Mutations in a nanobody designed against a Pasteurellaceae C40 family peptidase

The target was a C40 family peptidase/lipoprotein from Pasteurellaceae, possibly a single domain of it: MQNTMIKFLSHLGKMVSFCLIFSLLTLYSHNAMASLSTKAATPSQLAKSNKSSHINASQKVLNVYRQWAGTRYRLGGTSKAGIDCSAFVKTTMSAAFNVHLPRSTAEQRYSGRAIAKSELRPGDLVFFRKNHHVGVYVGGGKFVHAGSSTGVTIASLSDRYWAKTYTQSRRVL

The starting nanobody, numbered sequentially like the target, was: QVQLQESGGGLVQAGGSLRLSCAASGSISSSDPVTWYRQAPGKQREWVATMISENIAIYASSVEGRFTLSRDNAKNTVYLQMNSLKPEDTAVYYCNLARDGKSYWGQGTQVTVSS

The predicted pose of the binder on its target:
Amino acid sequence: MQNTMIKFLSHLGKMVSFCLIFSLLTLYSHNAMASLSTKAATPSQLAKSNKSSHINASQKVLNVYRQWAGTRYRLGGTSKAGIDCSAFVKTTMSAAFNVHLPRSTAEQRYSGRAIAKSELRPGDLVFFRKNHHVGVYVGGGKFVHAGSSTGVTIASLSDRYWAKTYTQSRRVL
Amino acid sequence: QVQLQESGGGLVQAGGSLRLSCAASGSISSSDPVTWYRQAPGKQREWVATMISENIAIYASSVEGRFTLSRDNAKNTVYLQMNSLKPEDTAVYYCNLARDGKSYWGQGTQVTVSS
């Protein structure tokens, strides 16, 4: 932990920092809120940091969705001409989080660690139809996926079909 | 089985506004995402916007800031308010409901934006 460096930056901050400290802080941290703390975070600071991290993850997944929405389903497809469920999940996790999943649903079902449905966070993988279909959770009971009849779209875990066919969830982040 | 009916299309000058409606034959739950697509002649169908939940929508970059989704649950209707229309917005607009693992489409409504 670089407590001395953070104190030094704090001391310099007020005149020099309107451009420089913003740049230095972004250079030193993948998570500016957590990395800049010189002391243990309070419960309130941890709660705010966790909420911000979930909002950021949801936005990252939804930004990939904006680029792919409406792309048709094609078994074995990997492109805007057509994409299958596991290729879309692989593409999404790579683009949103720099996480590199295997190509097939059959392999993705073993990625990361199993989590309970109640523990879902944006970026977690959700599996359906006895692990033959996969999507990415975005929060609020919603996930993005390449559906065989819908193409790339958003669906709900409370939808009767998806609730009935839900298999498991995995966390790879 | 759900049937969807789009309405509100027409001819409008650039800079004008239109409000499209997507009315469903049955109730649309706030958990049922509703999506608008458009298709111009000779082009592939293009995603426009998705109403993810009652209060949350996401838009294609080409329409963000100009188009707004809303819904009236009592009328089982989703609206697409289209402002600051451009000739490149000319297309047939379709609404889509994803429910029970299936995709339901309306017949489409023509929007024509003249320069």

All structures and effects on binding described here were predicted by computation, not measured.

Round 1 combined the binder mutations Tyr59→Leu in CDR2 and Asp100→His in CDR3, and ranked lower than the starting design. Both positions kept their backbone hydrogen bonds, to target Arg66 and Asp159 respectively. His100, however, only rested against target Arg160, with which the aspartate had formed a salt bridge. Losing that charge pair was a plausible cost, although the two mutations were not separated.

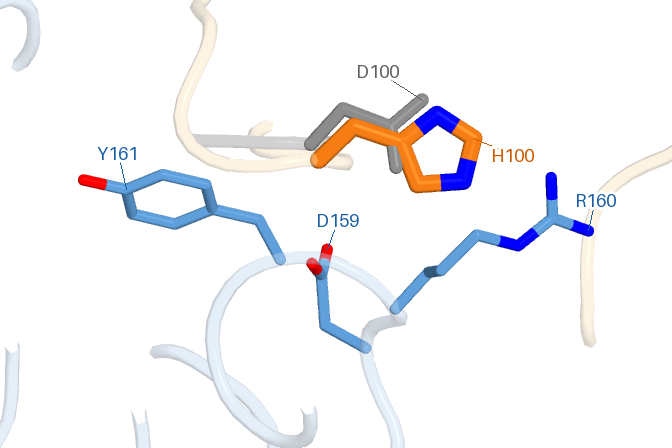
Asp100→His beside target Asp159, Arg160 and Tyr161, with the old side chain in gray, the new one in orange and target residues in blue. These views use one predicted model apiece and draw its polar contacts as dashes; the text goes by what most predictions agree on, which may be fewer bonds.

In round 2, Pro33→Asp in CDR1 was strongly disfavored by the calculation. The proline had lain against target Ile154 and Ala155, whereas the variant could not be placed reliably on the target. A carboxylate is costly to strip of water, and these nonpolar side chains probably offered it nothing in return.

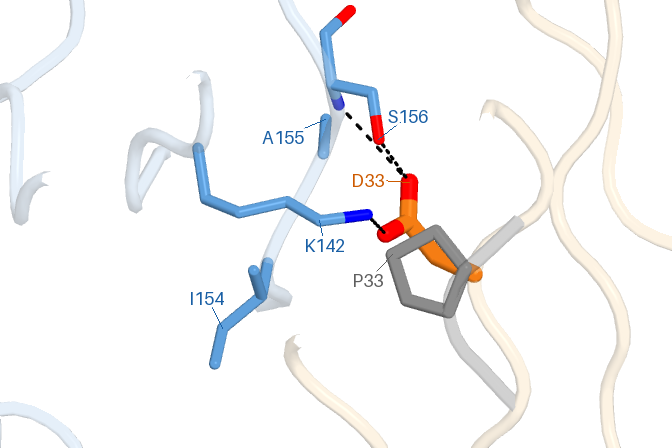
Pro33→Asp with target Lys142, Ile154, Ala155 and Ser156.

Round 3 tested Asp100→Lys alone, which came out far behind the starting design in the prediction. The backbone hydrogen bond to target Asp159 survived, but the salt bridge to Arg160 disappeared. Although the lysine removed a close approach of negative charges, it formed no salt bridge with Asp159. Complementing the target arginine therefore seemed to matter more than avoiding the neighboring aspartate.

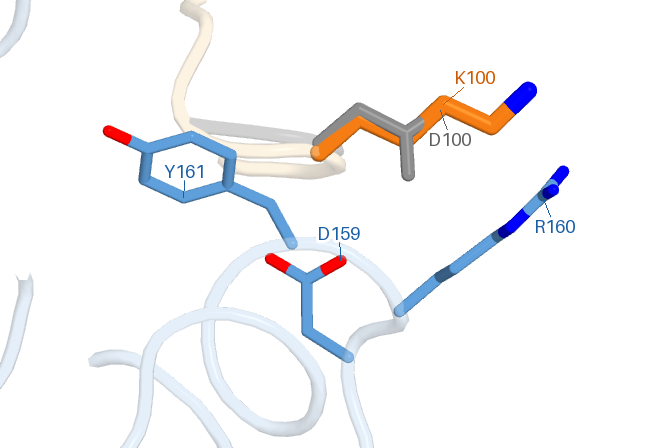
Asp100→Lys with target Asp159, Arg160 and Tyr161.

Round 4 brought together Thr50→Tyr in CDR2 with Asp100→Trp and Gly101→Glu in CDR3, and ranked far lower. Originally, Thr50 had hydrogen-bonded to target Tyr65, Asp100 had paired with Arg160, and Gly101 had made a backbone hydrogen bond to Ser149. The variant had no dependable binding orientation. All three replacements were larger, so crowding may have compounded the loss of polar partners.

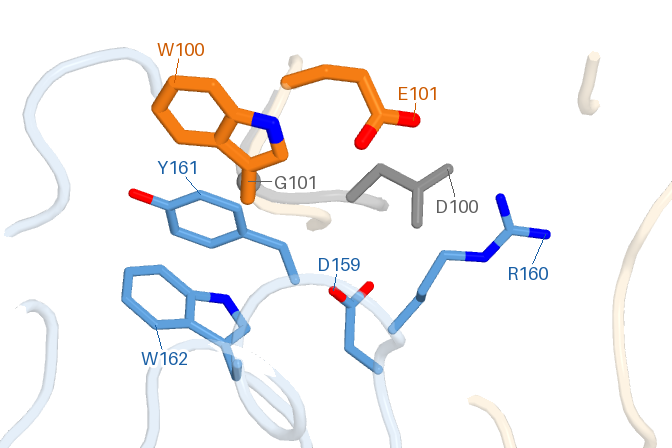
Asp100→Trp and Gly101→Glu with target Asp159, Arg160, Tyr161 and Trp162.

Ile52→Lys in CDR2 and Gly101→Thr followed in round 5, and the calculation strongly disfavored the pair. Ile52 had nestled against target Leu62, Lys142 and Ile154. The new complex was too uncertain to assign contacts, but a lysine would bring positive charge to a largely nonpolar patch beside the target's own lysine. The threonine may also have contributed.

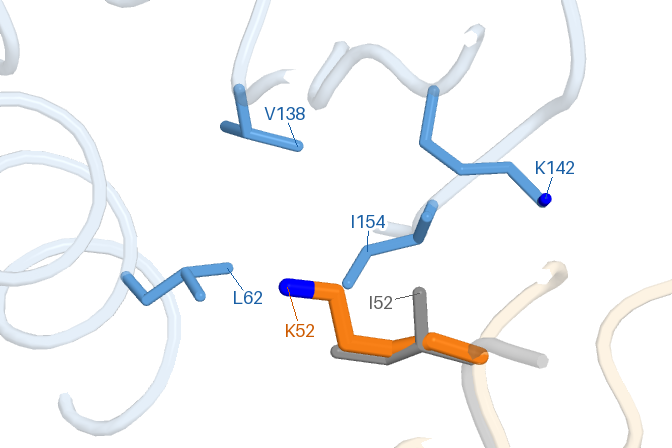
Ile52→Lys, overlaid on the earlier design's pose, with target Leu62, Val138, Lys142 and Ile154.

Round 6 altered CDR2 with Ser53→Thr, Ile58→Leu and Tyr59→Arg, and fell far behind in the prediction. Position 53 still grazed target Lys142, Leu58 met Leu62, Tyr65 and Arg66 as the isoleucine had, and Arg59 retained the backbone hydrogen bond to Arg66. These unchanged contacts did not explain the result. Repulsion between the two arginines and altered branching at position 58 were both possible causes.

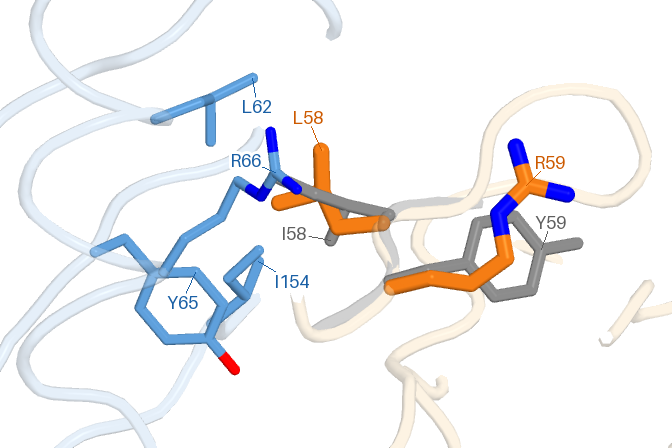
Ile58→Leu and Tyr59→Arg with target Leu62, Tyr65, Arg66 and Ile154.

With Ser31→Thr in CDR1, Ile52→Glu and Ile58→Asp, the round 7 variant ranked far below the starting design. Its position on the target was unresolved. Ser31 had only brushed target Lys142, Ser156 and Ser158, while the two isoleucines had together covered the surface around Leu62, Tyr65 and Ile154. Exchanging that hydrophobic cover for acids was the likeliest cause, though no mutation was isolated.

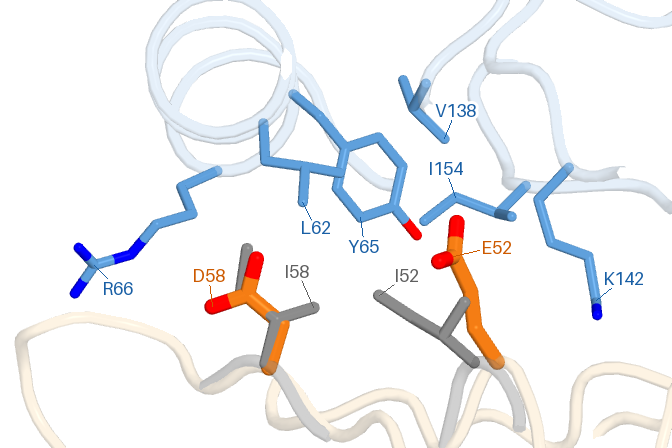
Ile52→Glu and Ile58→Asp, overlaid on the earlier design's pose, with target Leu62, Tyr65, Arg66, Lys142 and Ile154.

Round 8 paired Ile52→Thr with Lys102→Phe in CDR3 and was heavily disfavored by the calculation. Lys102 had made only glancing contact with target Ser149 and Thr150, and no reliable arrangement emerged for the variant. Threonine is branched like isoleucine but smaller and more polar, so it may have filled the space by target Leu62 and Ile154 poorly. An effect of the phenylalanine could not be excluded.

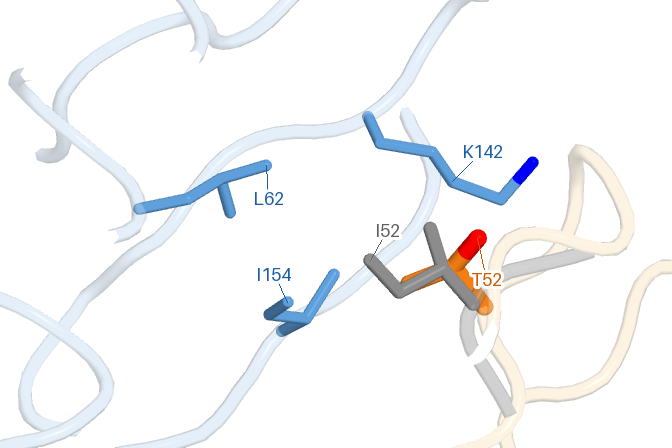
Ile52→Thr, overlaid on the earlier design's pose, with target Leu62, Lys142 and Ile154.

In round 9, Ile52→Gln and Gly101→Asp came out far behind in the prediction, leaving the starting design as the running best. Gln52 stayed against target Lys142 and Ile154 and added a backbone hydrogen bond to Lys142, but lost Leu62. Binder Pro33 also lost touch with Ala155. Asp101 kept the backbone bond to target Ser149 and reached Tyr161 and Trp162. The lost nonpolar packing, or a charge placed against aromatic rings, may have outweighed the added contacts.

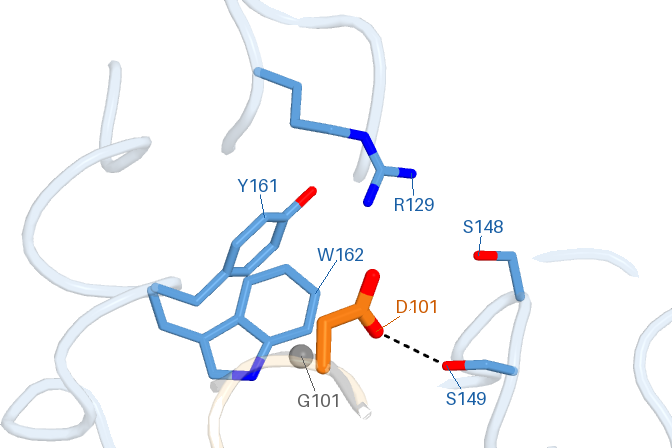
Gly101→Asp with target Arg129, Ser148, Ser149, Tyr161 and Trp162.

Round 10 introduced Ala57→Ser in CDR2 and Ala98→His in CDR3, and ranked higher than the starting design. Neither alanine had engaged the target consistently, nor did Ser57, but His98 reached target Thr150 and Thr153. Elsewhere, binder Ser31 gained a backbone hydrogen bond to Lys142, and Asp100 settled against Arg160. The larger histidine plausibly filled unused space, although its effect was not separated from that of the serine. Both mutations were carried forward.

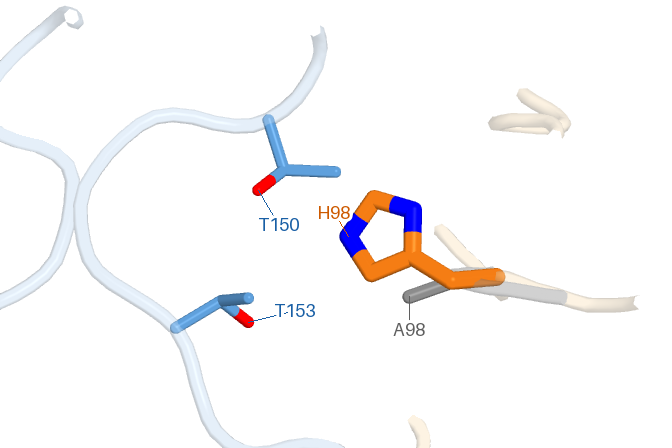
Ala98→His with target Thr150 and Thr153.

Gly101→His, tested alone in round 11, was favored by the calculation and joined the running best. In the round 10 design, the glycine had merely skimmed target Ser149, Asp159 and Tyr161. The histidine lay against Tyr161, and neighboring binder Asp100 gained a hydrogen bond to that tyrosine's backbone. The imidazole ring probably supplied a packing surface that glycine lacked, and may have helped seat the loop.

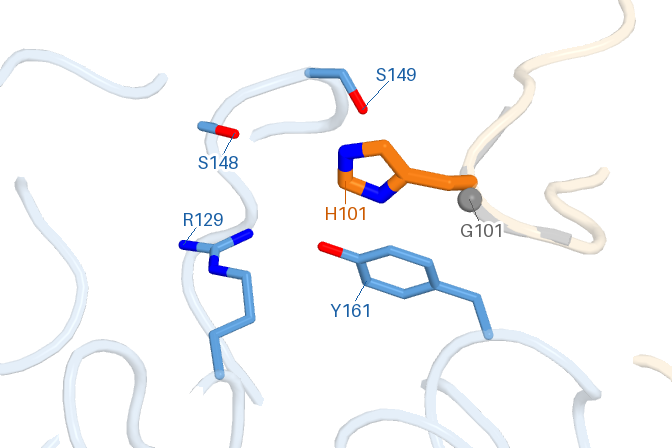
Gly101→His with target Arg129, Ser148, Ser149 and Tyr161.

Round 12 added Ser29→Arg in CDR1, Pro33→Val and Ile58→Val, and ranked lower than the running best. Position 29 remained without a lasting contact, Val33 kept target Lys142 but lost Ile154, and Val58 lost Arg66. The binder shifted, so that Thr50 gave up its hydrogen bond to target Tyr65 and met Ile154, while His98 left Thr150. The backbone hydrogen bond to target Lys142 passed from binder Ser31 to Ser30, and Ser31 bonded to Ser156 instead. The rigid proline may have helped hold the earlier alignment.

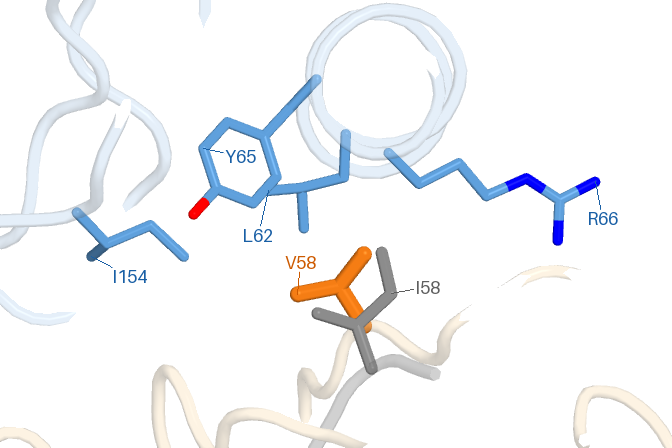
Ile58→Val with target Leu62, Tyr65, Arg66 and Ile154.

The CDR3 mutations of round 13, Arg99→Tyr and Asp100→Thr, were strongly disfavored by the calculation. Position 99 stayed at the fringe of target Asp159. Thr100 retained the backbone bond to Asp159 but lost the salt bridge and packing with Arg160, along with the hydrogen bond to the Tyr161 backbone. Binder Tyr37 gained contact with target Gly70, and His98 and His101 formed hydrogen bonds to Thr153 and Ser149 respectively. These apparently did not compensate, consistent with a preference for aspartate at position 100.

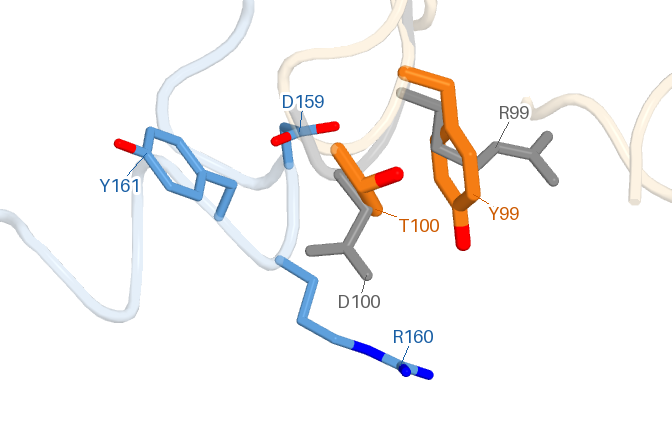
Asp100→Thr and Arg99→Tyr with target Asp159, Arg160 and Tyr161.

Round 14 combined Ile28→Leu in CDR1, Ile58→Val and His101→Ala, and came out about level with the running best, which was retained. Position 28 had no persistent contact either way, and Val58 kept target Leu62 and Tyr65 but not Arg66. Ala101 still touched Tyr161 and made a backbone hydrogen bond to Ser149. Binder Asp100 lost its bond to the Tyr161 backbone, while Tyr37 and Thr50 gained packing against target Gly70 and Tyr65 respectively. Gains and losses may have cancelled, and a ring at position 101 did not appear essential.

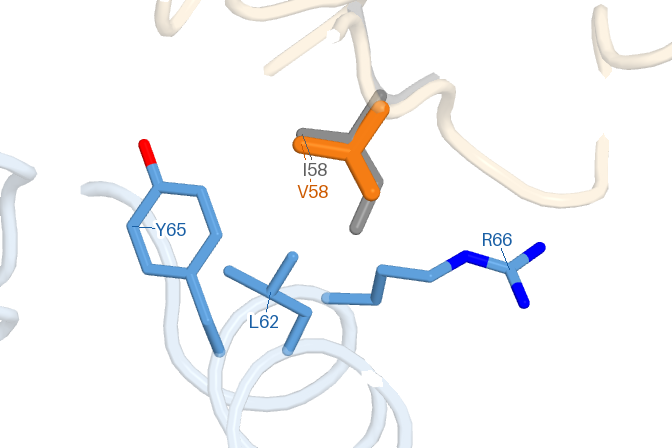
Ile58→Val with target Leu62, Tyr65 and Arg66.

In round 15, Thr35→Pro in CDR1 with Ile56→Leu and Ile58→Val in CDR2 came out ahead in the prediction, and all three were kept. Pro35 gave up the threonine's faint contact with target Thr153, whereas Leu56 came just within reach of Leu62. Val58 this time preserved contact with Leu62, Tyr65 and Arg66, and binder Thr50 gained packing against Tyr65. These small changes did not clearly explain the gain. Because valine had also appeared in lower-ranked and level variants, it could not be credited alone.

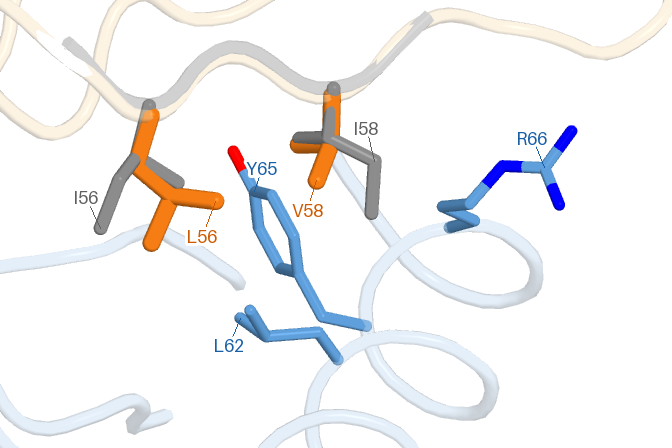
Ile58→Val and Ile56→Leu with target Leu62, Tyr65 and Arg66.

The best design overall carried Thr35→Pro, Ile56→Leu, Ala57→Ser, Ile58→Val, Ala98→His and Gly101→His. It ranked far higher than the starting design and had a confidently predicted interface. Its sequence was: QVQLQESGGGLVQAGGSLRLSCAASGSISSSDPVPWYRQAPGKQREWVATMISENLSVYASSVEGRFTLSRDNAKNTVYLQMNSLKPEDTAVYYCNLHRDHKSYWGQGTQVTVSS

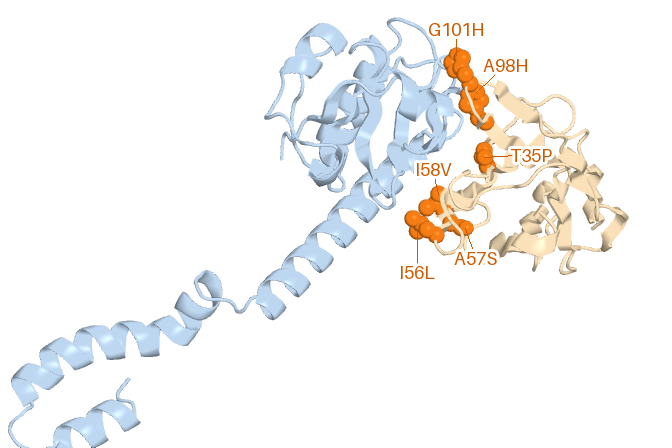
The final complex, with the target in pale blue, the binder in pale orange and side chains that differ from the start as orange spheres.

Taken together, the predictions favored nonpolar cover over target Leu62, Tyr65 and Ile154, supplied by binder Pro33, Trp47, Ile52 and an isoleucine or valine at position 58. Polar contacts bordered this patch, with binder Thr50 hydrogen-bonded to target Tyr65 and Ser31 to Ser158. Target Arg66 was held by a backbone hydrogen bond with Tyr59 and a salt bridge with Glu64. The framework residues Trp47 and Glu64 were never varied, so their importance was inferred only from contacts.

In CDR3, the predictions favored designs with histidine at position 98 against target Thr150 and a residue at position 101 able to rest on Tyr161, either histidine or, in one combination, alanine. Aspartate was preferred at position 100 despite nearby target Asp159. In the final model it lay against Arg160 and hydrogen-bonded to the Tyr161 backbone, though the earlier salt bridge was no longer evident. The changes to avoid, on the same computed evidence, were replacing Asp100 or Pro33 and, judging from combined mutations only, placing polar or charged side chains at position 52 or acids at positions 58 and 101.